Client: The target is limonene-1,2-epoxide hydrolase from Mycobacterium.

Target sequence: MPEGVANKSETEQLVLDFIHAAYGQHMNIEAMAALMADDFAWQLHVPLSPVVVGRDAARAELEKHNSLSTGMIEGSEIRTIVSSGDTVVVERIDVNSMNGVTVKFFVTAIFEVRNGTITHWREYWDTSHVARQLGIDPAHMFDPLAGDS

Starting minibinder: SEGMSLEELEETLRKLEELAREVKARLRRAAEEGPKADRRQTRIDMYLAIVLGELIMTVEFLIAEKKRQ

A model of the two together, with the target as the first chain:
Amino acid sequence: MPEGVANKSETEQLVLDFIHAAYGQHMNIEAMAALMADDFAWQLHVPLSPVVVGRDAARAELEKHNSLSTGMIEGSEIRTIVSSGDTVVVERIDVNSMNGVTVKFFVTAIFEVRNGTITHWREYWDTSHVARQLGIDPAHMFDPLAGDS
Amino acid sequence: SEGMSLEELEETLRKLEELAREVKARLRRAAEEGPKADRRQTRIDMYLAIVLGELIMTVEFLIAEKKRQ
Repeated sequence: MPEGVANKSETEQLVLDFIHAAYGQHMNIEAMAALMADDFAWQLHVPLSPVVVGRDAARAELEKHNSLSTGMIEGSEIRTIVSSGDTVVVERIDVNSMNGVTVKFFVTAIFEVRNGTITHWREYWDTSHVARQLGIDPAHMFDPLAGDS
Repeated sequence: SEGMSLEELEETLRKLEELAREVKARLRRAAEEGPKADRRQTRIDMYLAIVLGELIMTVEFLIAEKKRQ
């Protein structure tokens, strides 16, 4: 009965490697892409974001998002990592900071793994909680300044 | 007609990308200024960066969908 431990360790380590590539000192899109399946499917926010399908498409979207980020990634804390078969669930807190402004993303991420690559990455987080940290009332999305003047 | 035409979607994408470049430039200047930068403007721009990223991804998806029709 040798297979359960080896599979679990490899699956979780693959996802840990991916997260550390994404949220270490710098986002390393090349290292992330090396861990993606050809048919990799990424959903930045469930259910609001479209699903980006394909490693090349995901790489391009990650480059765009990294470009919009102004180097403000301060760090990421993994709170929970569990797996069942080829599915890995990670709870983490991502912290972005710039100019004394801090925003935290409380994220639950689900990864699916096949043959040593990640086939799916989807994330659940509260957009209203993010908006409130930044002084934006979500009810006033089209007028983000209304709540503070 | 219902929904946006491919031409309207592509024009919307160009406008969103222009706005994203402006937001990125403001955030970059804020990082360079450090504590002197306007923190209220920084909060707004950080939020705009998130929203524009989502909108650009969505419009790109709709353009791809339109081209398959």

Consultant: All structures and outcomes here are a model's predictions, plausible but unverified by measurement.

Client: Choose one label for the binder substitution Ile50 to Val: beneficial, detrimental, or neutral.

Consultant: Neutral, as predicted. In the binder's second helix, Ile50 rests against target Phe105. Valine keeps that contact and adds target Trp125, so either side chain seems to suit this aromatic patch. The parent sequence, our best so far, stays unchanged.

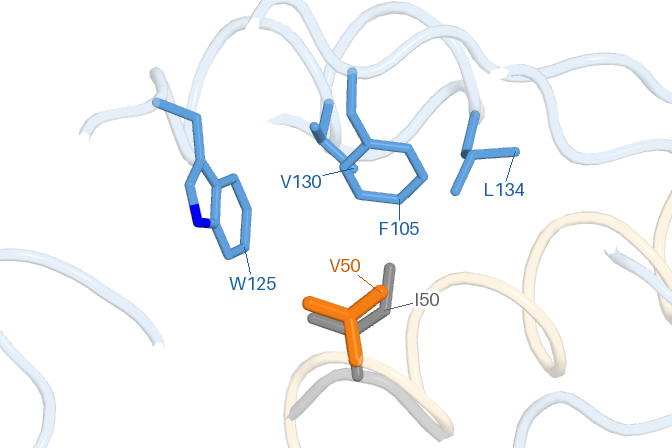
Ile50 to Val (old side chain gray, new orange) beside target Phe105 and Trp125 (blue). Only one of the repeated predictions is pictured each time, with dashes for its possible hydrogen bonds; a bond that most other predictions lack is treated as absent in the text.

Client: Is Met46 to Glu, Gly53 to Glu and Glu54 to Asp better, worse, or the same as the parent sequence?

Consultant: Worse, in the model. Met46 nestles among target Met72, Asn96, Val101 and Leu134, Gly53 grazes target His65 and Leu68, and Glu54 hydrogen-bonds to target Ser49. The variant cannot be placed reliably. Burying charge at 46 may be costly, but no substitution is isolated.

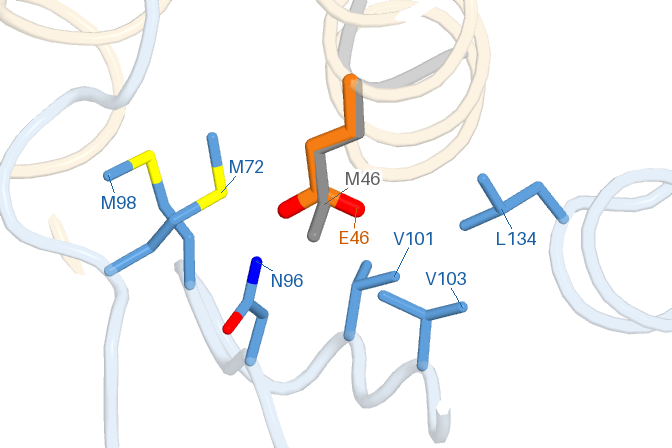
Met46 to Glu, overlaid on the parent pose, near target Met72, Val101 and Leu134.

Client: Would Ile44 to Val hurt how this binder sticks?

Consultant: No, no real effect is predicted. Ile44, in the second helix, has no consistent target partner, which may explain this, though the variant's placement is uncertain.

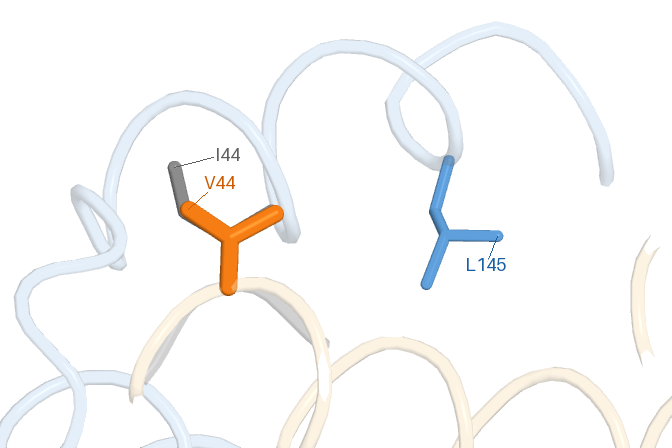
Ile44 to Val, with target Leu145.

Client: I'm deciding whether to order Arg40 to Lys, Glu60 to Arg and Phe61 to Asn. Does that variant bind better or worse?

Consultant: Worse; predicted binding drops. Arg40 makes no lasting contact, but Glu60 forms a salt bridge with target Lys64, and Phe61 covers target Pro50. Reversing the charge or losing that nonpolar cover could hurt; the new geometry is unresolved.

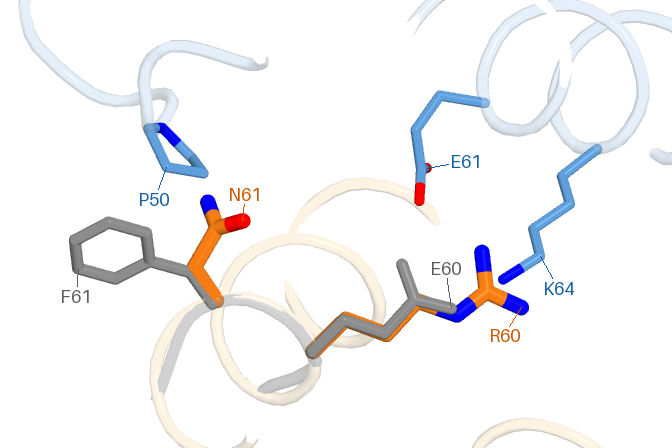
Glu60 to Arg and Phe61 to Asn, overlaid on the parent pose, near target Pro50, Glu61 and Lys64.

Client: Does binding get worse or better with Ile44 to Asn and Met57 to Lys?

Consultant: Worse is the expectation, with no dependable pose. Unlike Ile44, Met57 fills a hydrophobic patch, formed by target Trp42, Leu44, Pro50 and Val52. Lysine's charge there is the likelier culprit.

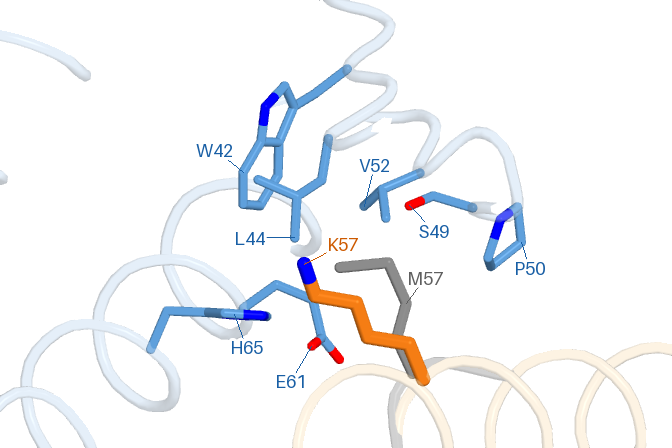
Met57 to Lys, overlaid on the parent pose, near target Trp42, Leu44, Pro50 and Val52.

Client: Is Arg39 to Pro with Tyr47 to Phe beneficial, detrimental, or neutral?

Consultant: Neutral, by prediction. Early in the second helix, proline loses most of arginine's contact with target Val101. Phe47 retains target Ala131, Leu134 and Ile136 and adds Met141, while binder Glu17 gains a salt bridge to target Lys64. Gains and losses may cancel, and neither substitution is kept.

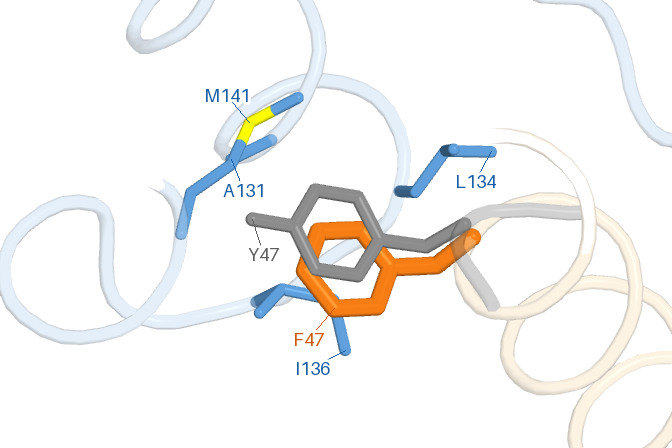
Tyr47 to Phe beside target Ala131, Leu134, Ile136 and Met141.

Client: Is Phe61 to Leu better, worse, or the same?

Consultant: Worse, as modelled. The ring lying on target Pro50 is removed, and leucine's position is uncertain. Since leucine is also hydrophobic, the contacts offer no clear explanation.

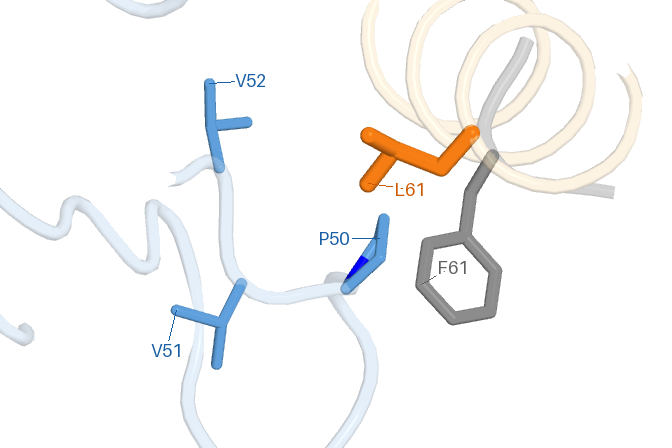
Phe61 to Leu near target Pro50, Val51 and Val52.

Client: Would Ala31 to Ile hurt binding?

Consultant: Yes, it's predicted to hurt. Ala31, in the first helix, touches target Met98. Isoleucine branches close to the backbone and may fit awkwardly, though no trustworthy pose confirms this.

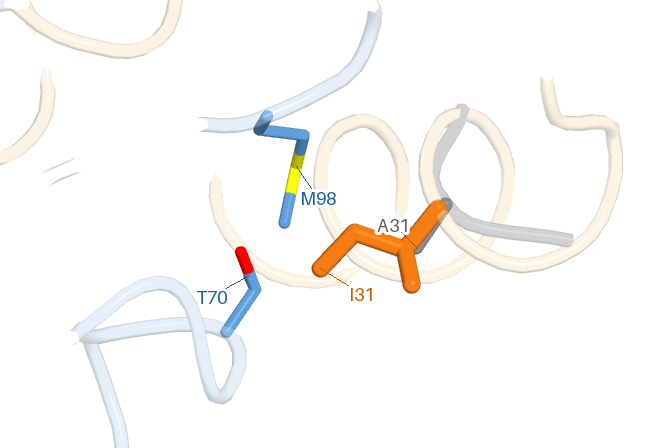
Ala31 to Ile, overlaid on the parent pose, near target Thr70 and Met98.

Client: If I order Lys24 to Gln with Met57 to Phe, should I expect better or worse binding?

Consultant: Worse; computed binding drops, and the arrangement is unclear. Lys24, in the first helix, hydrogen-bonds to target Ser67. Glutamine might disturb that bond, or a rigid ring might fit the target's Trp42 patch less well than flexible methionine.

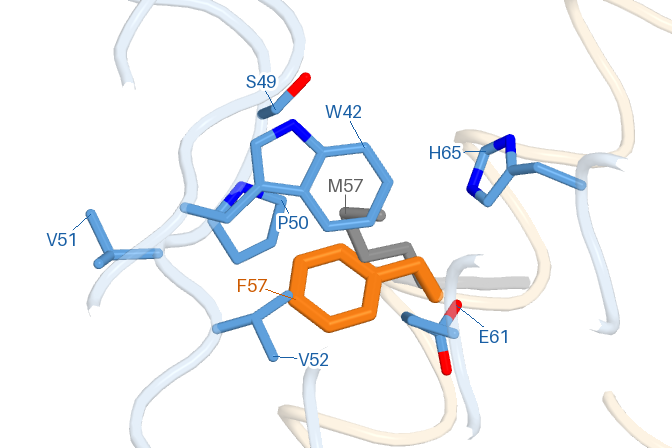
Met57 to Phe near target Trp42, Pro50 and Val52.

Client: Does binding get worse or better with Ile50 to Pro?

Consultant: Worse, the model suggests, without settling on a pose. Ile50 meets target Phe105 from mid-helix. Valine is tolerated there, so proline's tendency to break helices is the probable cause.

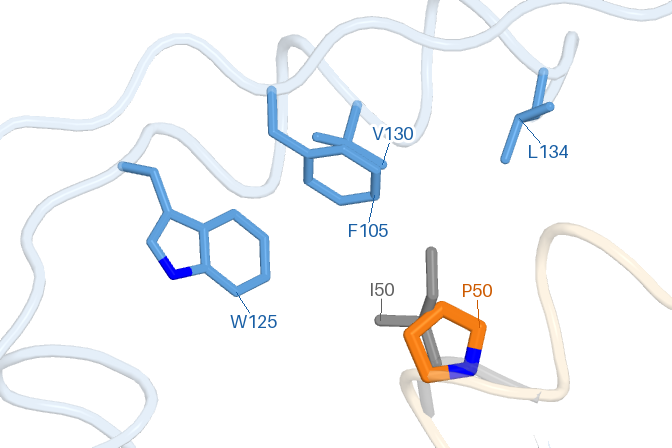
Ile50 to Pro, overlaid on the parent pose, near target Phe105 and Trp125.

Client: Choose a label for Lys24 to Asp, Arg43 to Val and Ala49 to Tyr.

Consultant: Detrimental, by prediction. Lys24 bonds to target Ser67, Arg43 lies along target Val101 and Leu134, and Ala49 skims target Leu68. The shorter replacements may fall short, or tyrosine may crowd the interface; with no reliable structure, the cause stays open.

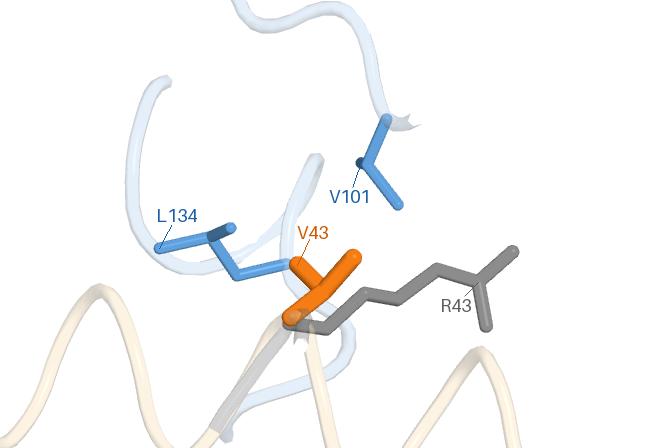
Arg43 to Val beside target Val101 and Leu134.

Client: Is Glu54 to Phe better, worse, or the same as the parent sequence, still the starting design?

Consultant: Far better, in the prediction. Glu54, in the second helix, offers a hydrogen bond to target Ser49. Phenylalanine instead settles among target Leu44, His45, Leu48, Ser49, Trp125 and Phe142. This largely hydrophobic, aromatic pocket apparently prefers a ring to a charge. Binder Tyr47 also gains a hydrogen bond to the target's Met141 backbone. Phe54 joins the parent sequence.

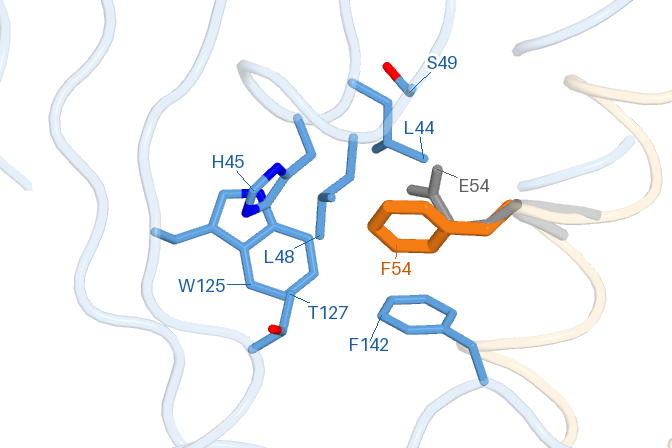
Glu54 to Phe among target Leu44, His45, Leu48, Trp125 and Phe142.

Client: Would Leu55 to Tyr with Glu60 to Lys hurt binding?

Consultant: Yes, it's predicted to hurt badly. Either residue at 55 touches target Pro144. Glu60 pairs with target Lys64 despite nearby target Glu61, whereas Lys60 puts two positive charges together. Repulsion plausibly contributes, and binder Ala37, Arg39 and Arg43 also lose contacts farther away.

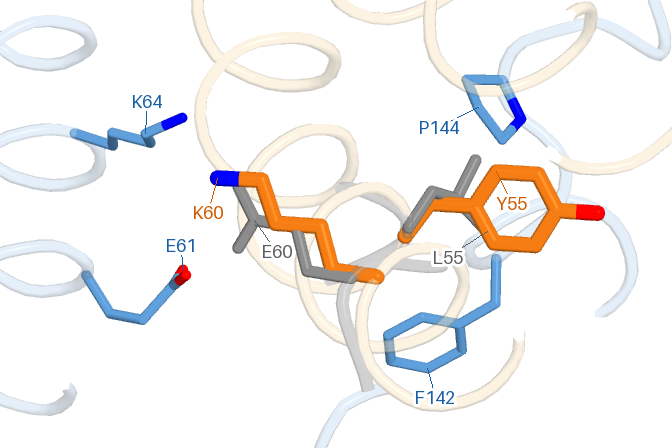
Leu55 to Tyr and Glu60 to Lys near target Pro144, Glu61 and Lys64.

Client: I'm considering ordering Ala31 to His with Gly53 to Ile. Better or worse?

Consultant: Better; predicted binding improves. Where Ala31 now only brushes target Asn99, histidine hydrogen-bonds to it and leans on target Met98. Ile53 sits against target His65, which glycine hardly reaches, and may also steady the helix. Either could be responsible, and both are carried forward.

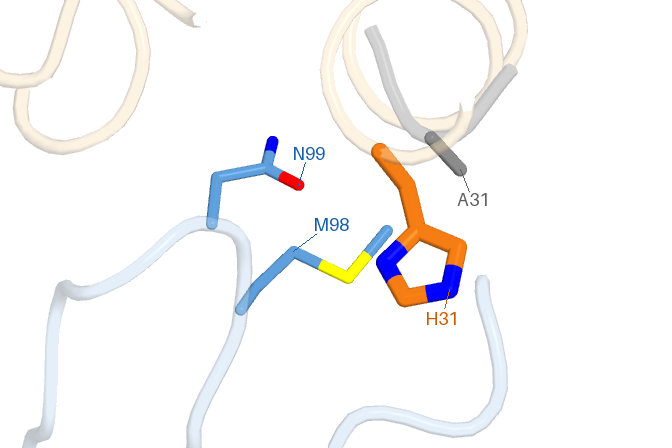
Ala31 to His beside target Met98 and Asn99.

Client: Does binding get worse or better with Tyr47 to Phe, Leu55 to Lys and Phe61 to Val?

Consultant: Better, the model suggests. Phe47 keeps target Leu134, Ile136 and Met141 but loses Ala131, and Val61 still meets target Pro50. Leu55 has no steady partner in this parent sequence, whereas lysine lies against target Leu145 and forms a salt bridge with target Asp148. That pairing may explain the gain, though it is not isolated. All three are kept.

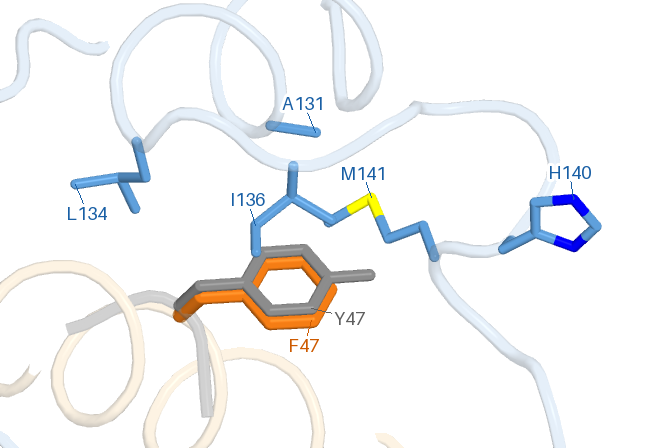
Tyr47 to Phe near target Leu134, Ile136 and Met141.

Client: Is Phe54 to Gly beneficial, detrimental, or neutral?

Consultant: Strongly detrimental, as computed. Glycine vacates the pocket, leaving only a faint touch on target Phe142, and binder Val51, Leu52 and Lys55 lose their packing against target Leu145. This supports Phe54 as an anchor, so it stays.

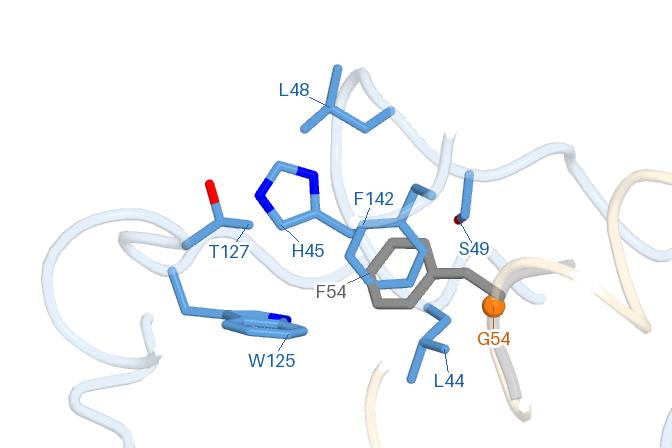
Phe54 to Gly among target Leu44, Trp125 and Phe142.

Client: Is Met57 to Ala better, worse, or the same?

Consultant: Worse, by prediction. Methionine spans target Trp42, Leu44, Pro50, Val52 and Glu61, while alanine reaches only Pro50, probably leaving the patch underfilled. Met57 stays.

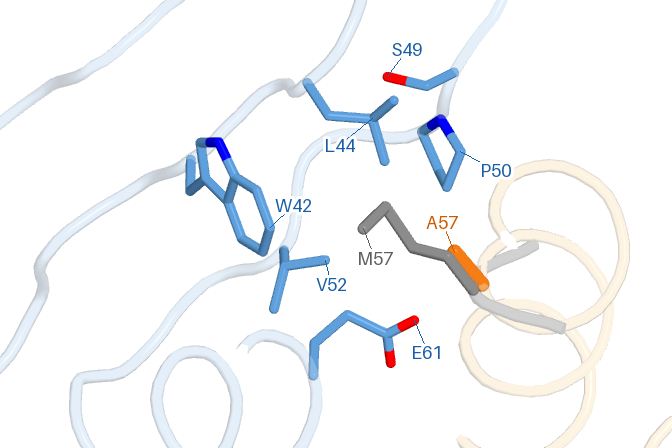
Met57 to Ala near target Trp42, Leu44, Pro50 and Val52.

Client: Which design is best overall?

Consultant: The one combining Ala31 to His, Tyr47 to Phe, Gly53 to Ile, Glu54 to Phe, Leu55 to Lys and Phe61 to Val. It is predicted to bind far better than the start, with a confidently modelled interface.

Final sequence: SEGMSLEELEETLRKLEELAREVKARLRRAHEEGPKADRRQTRIDMFLAIVLIFKIMTVEVLIAEKKRQ

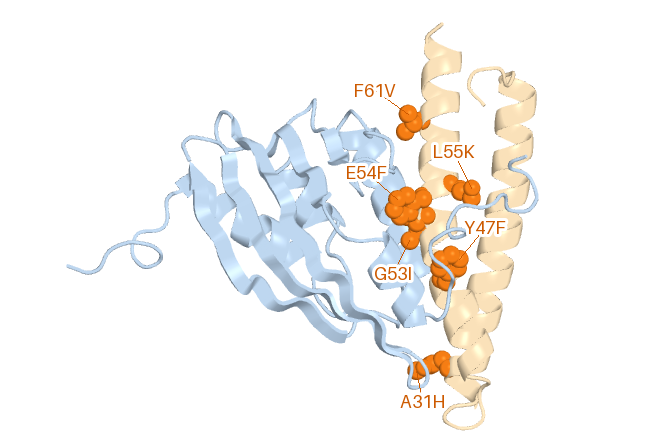
The final complex, with the target pale blue, the binder pale orange and the changed side chains as orange spheres.

Client: What does this target want from a binder?

Consultant: The predictions favor a hydrophobic face on the second helix. Above all, they favor phenylalanine at 54, in the pocket by target Trp125 and Phe142, supported by a long, flexible methionine at 57. Met46, an aromatic ring at 47, and isoleucine or valine at 50 extend that face.

Around it, they favor complementary partners: Glu60 for target Lys64, Lys55 for target Asp148, Lys24 for target Ser67, His31 for target Asn99 and Ile53 for target His65, although that evidence comes from combined substitutions.

They disfavor emptying 54, shrinking 57, proline at 50 and isoleucine at 31, and, less certainly, charge at 46 or 57 and positive charge at 60. Position 61 follows no simple size rule: leucine alone fares worse, yet valine appears in an improved combination.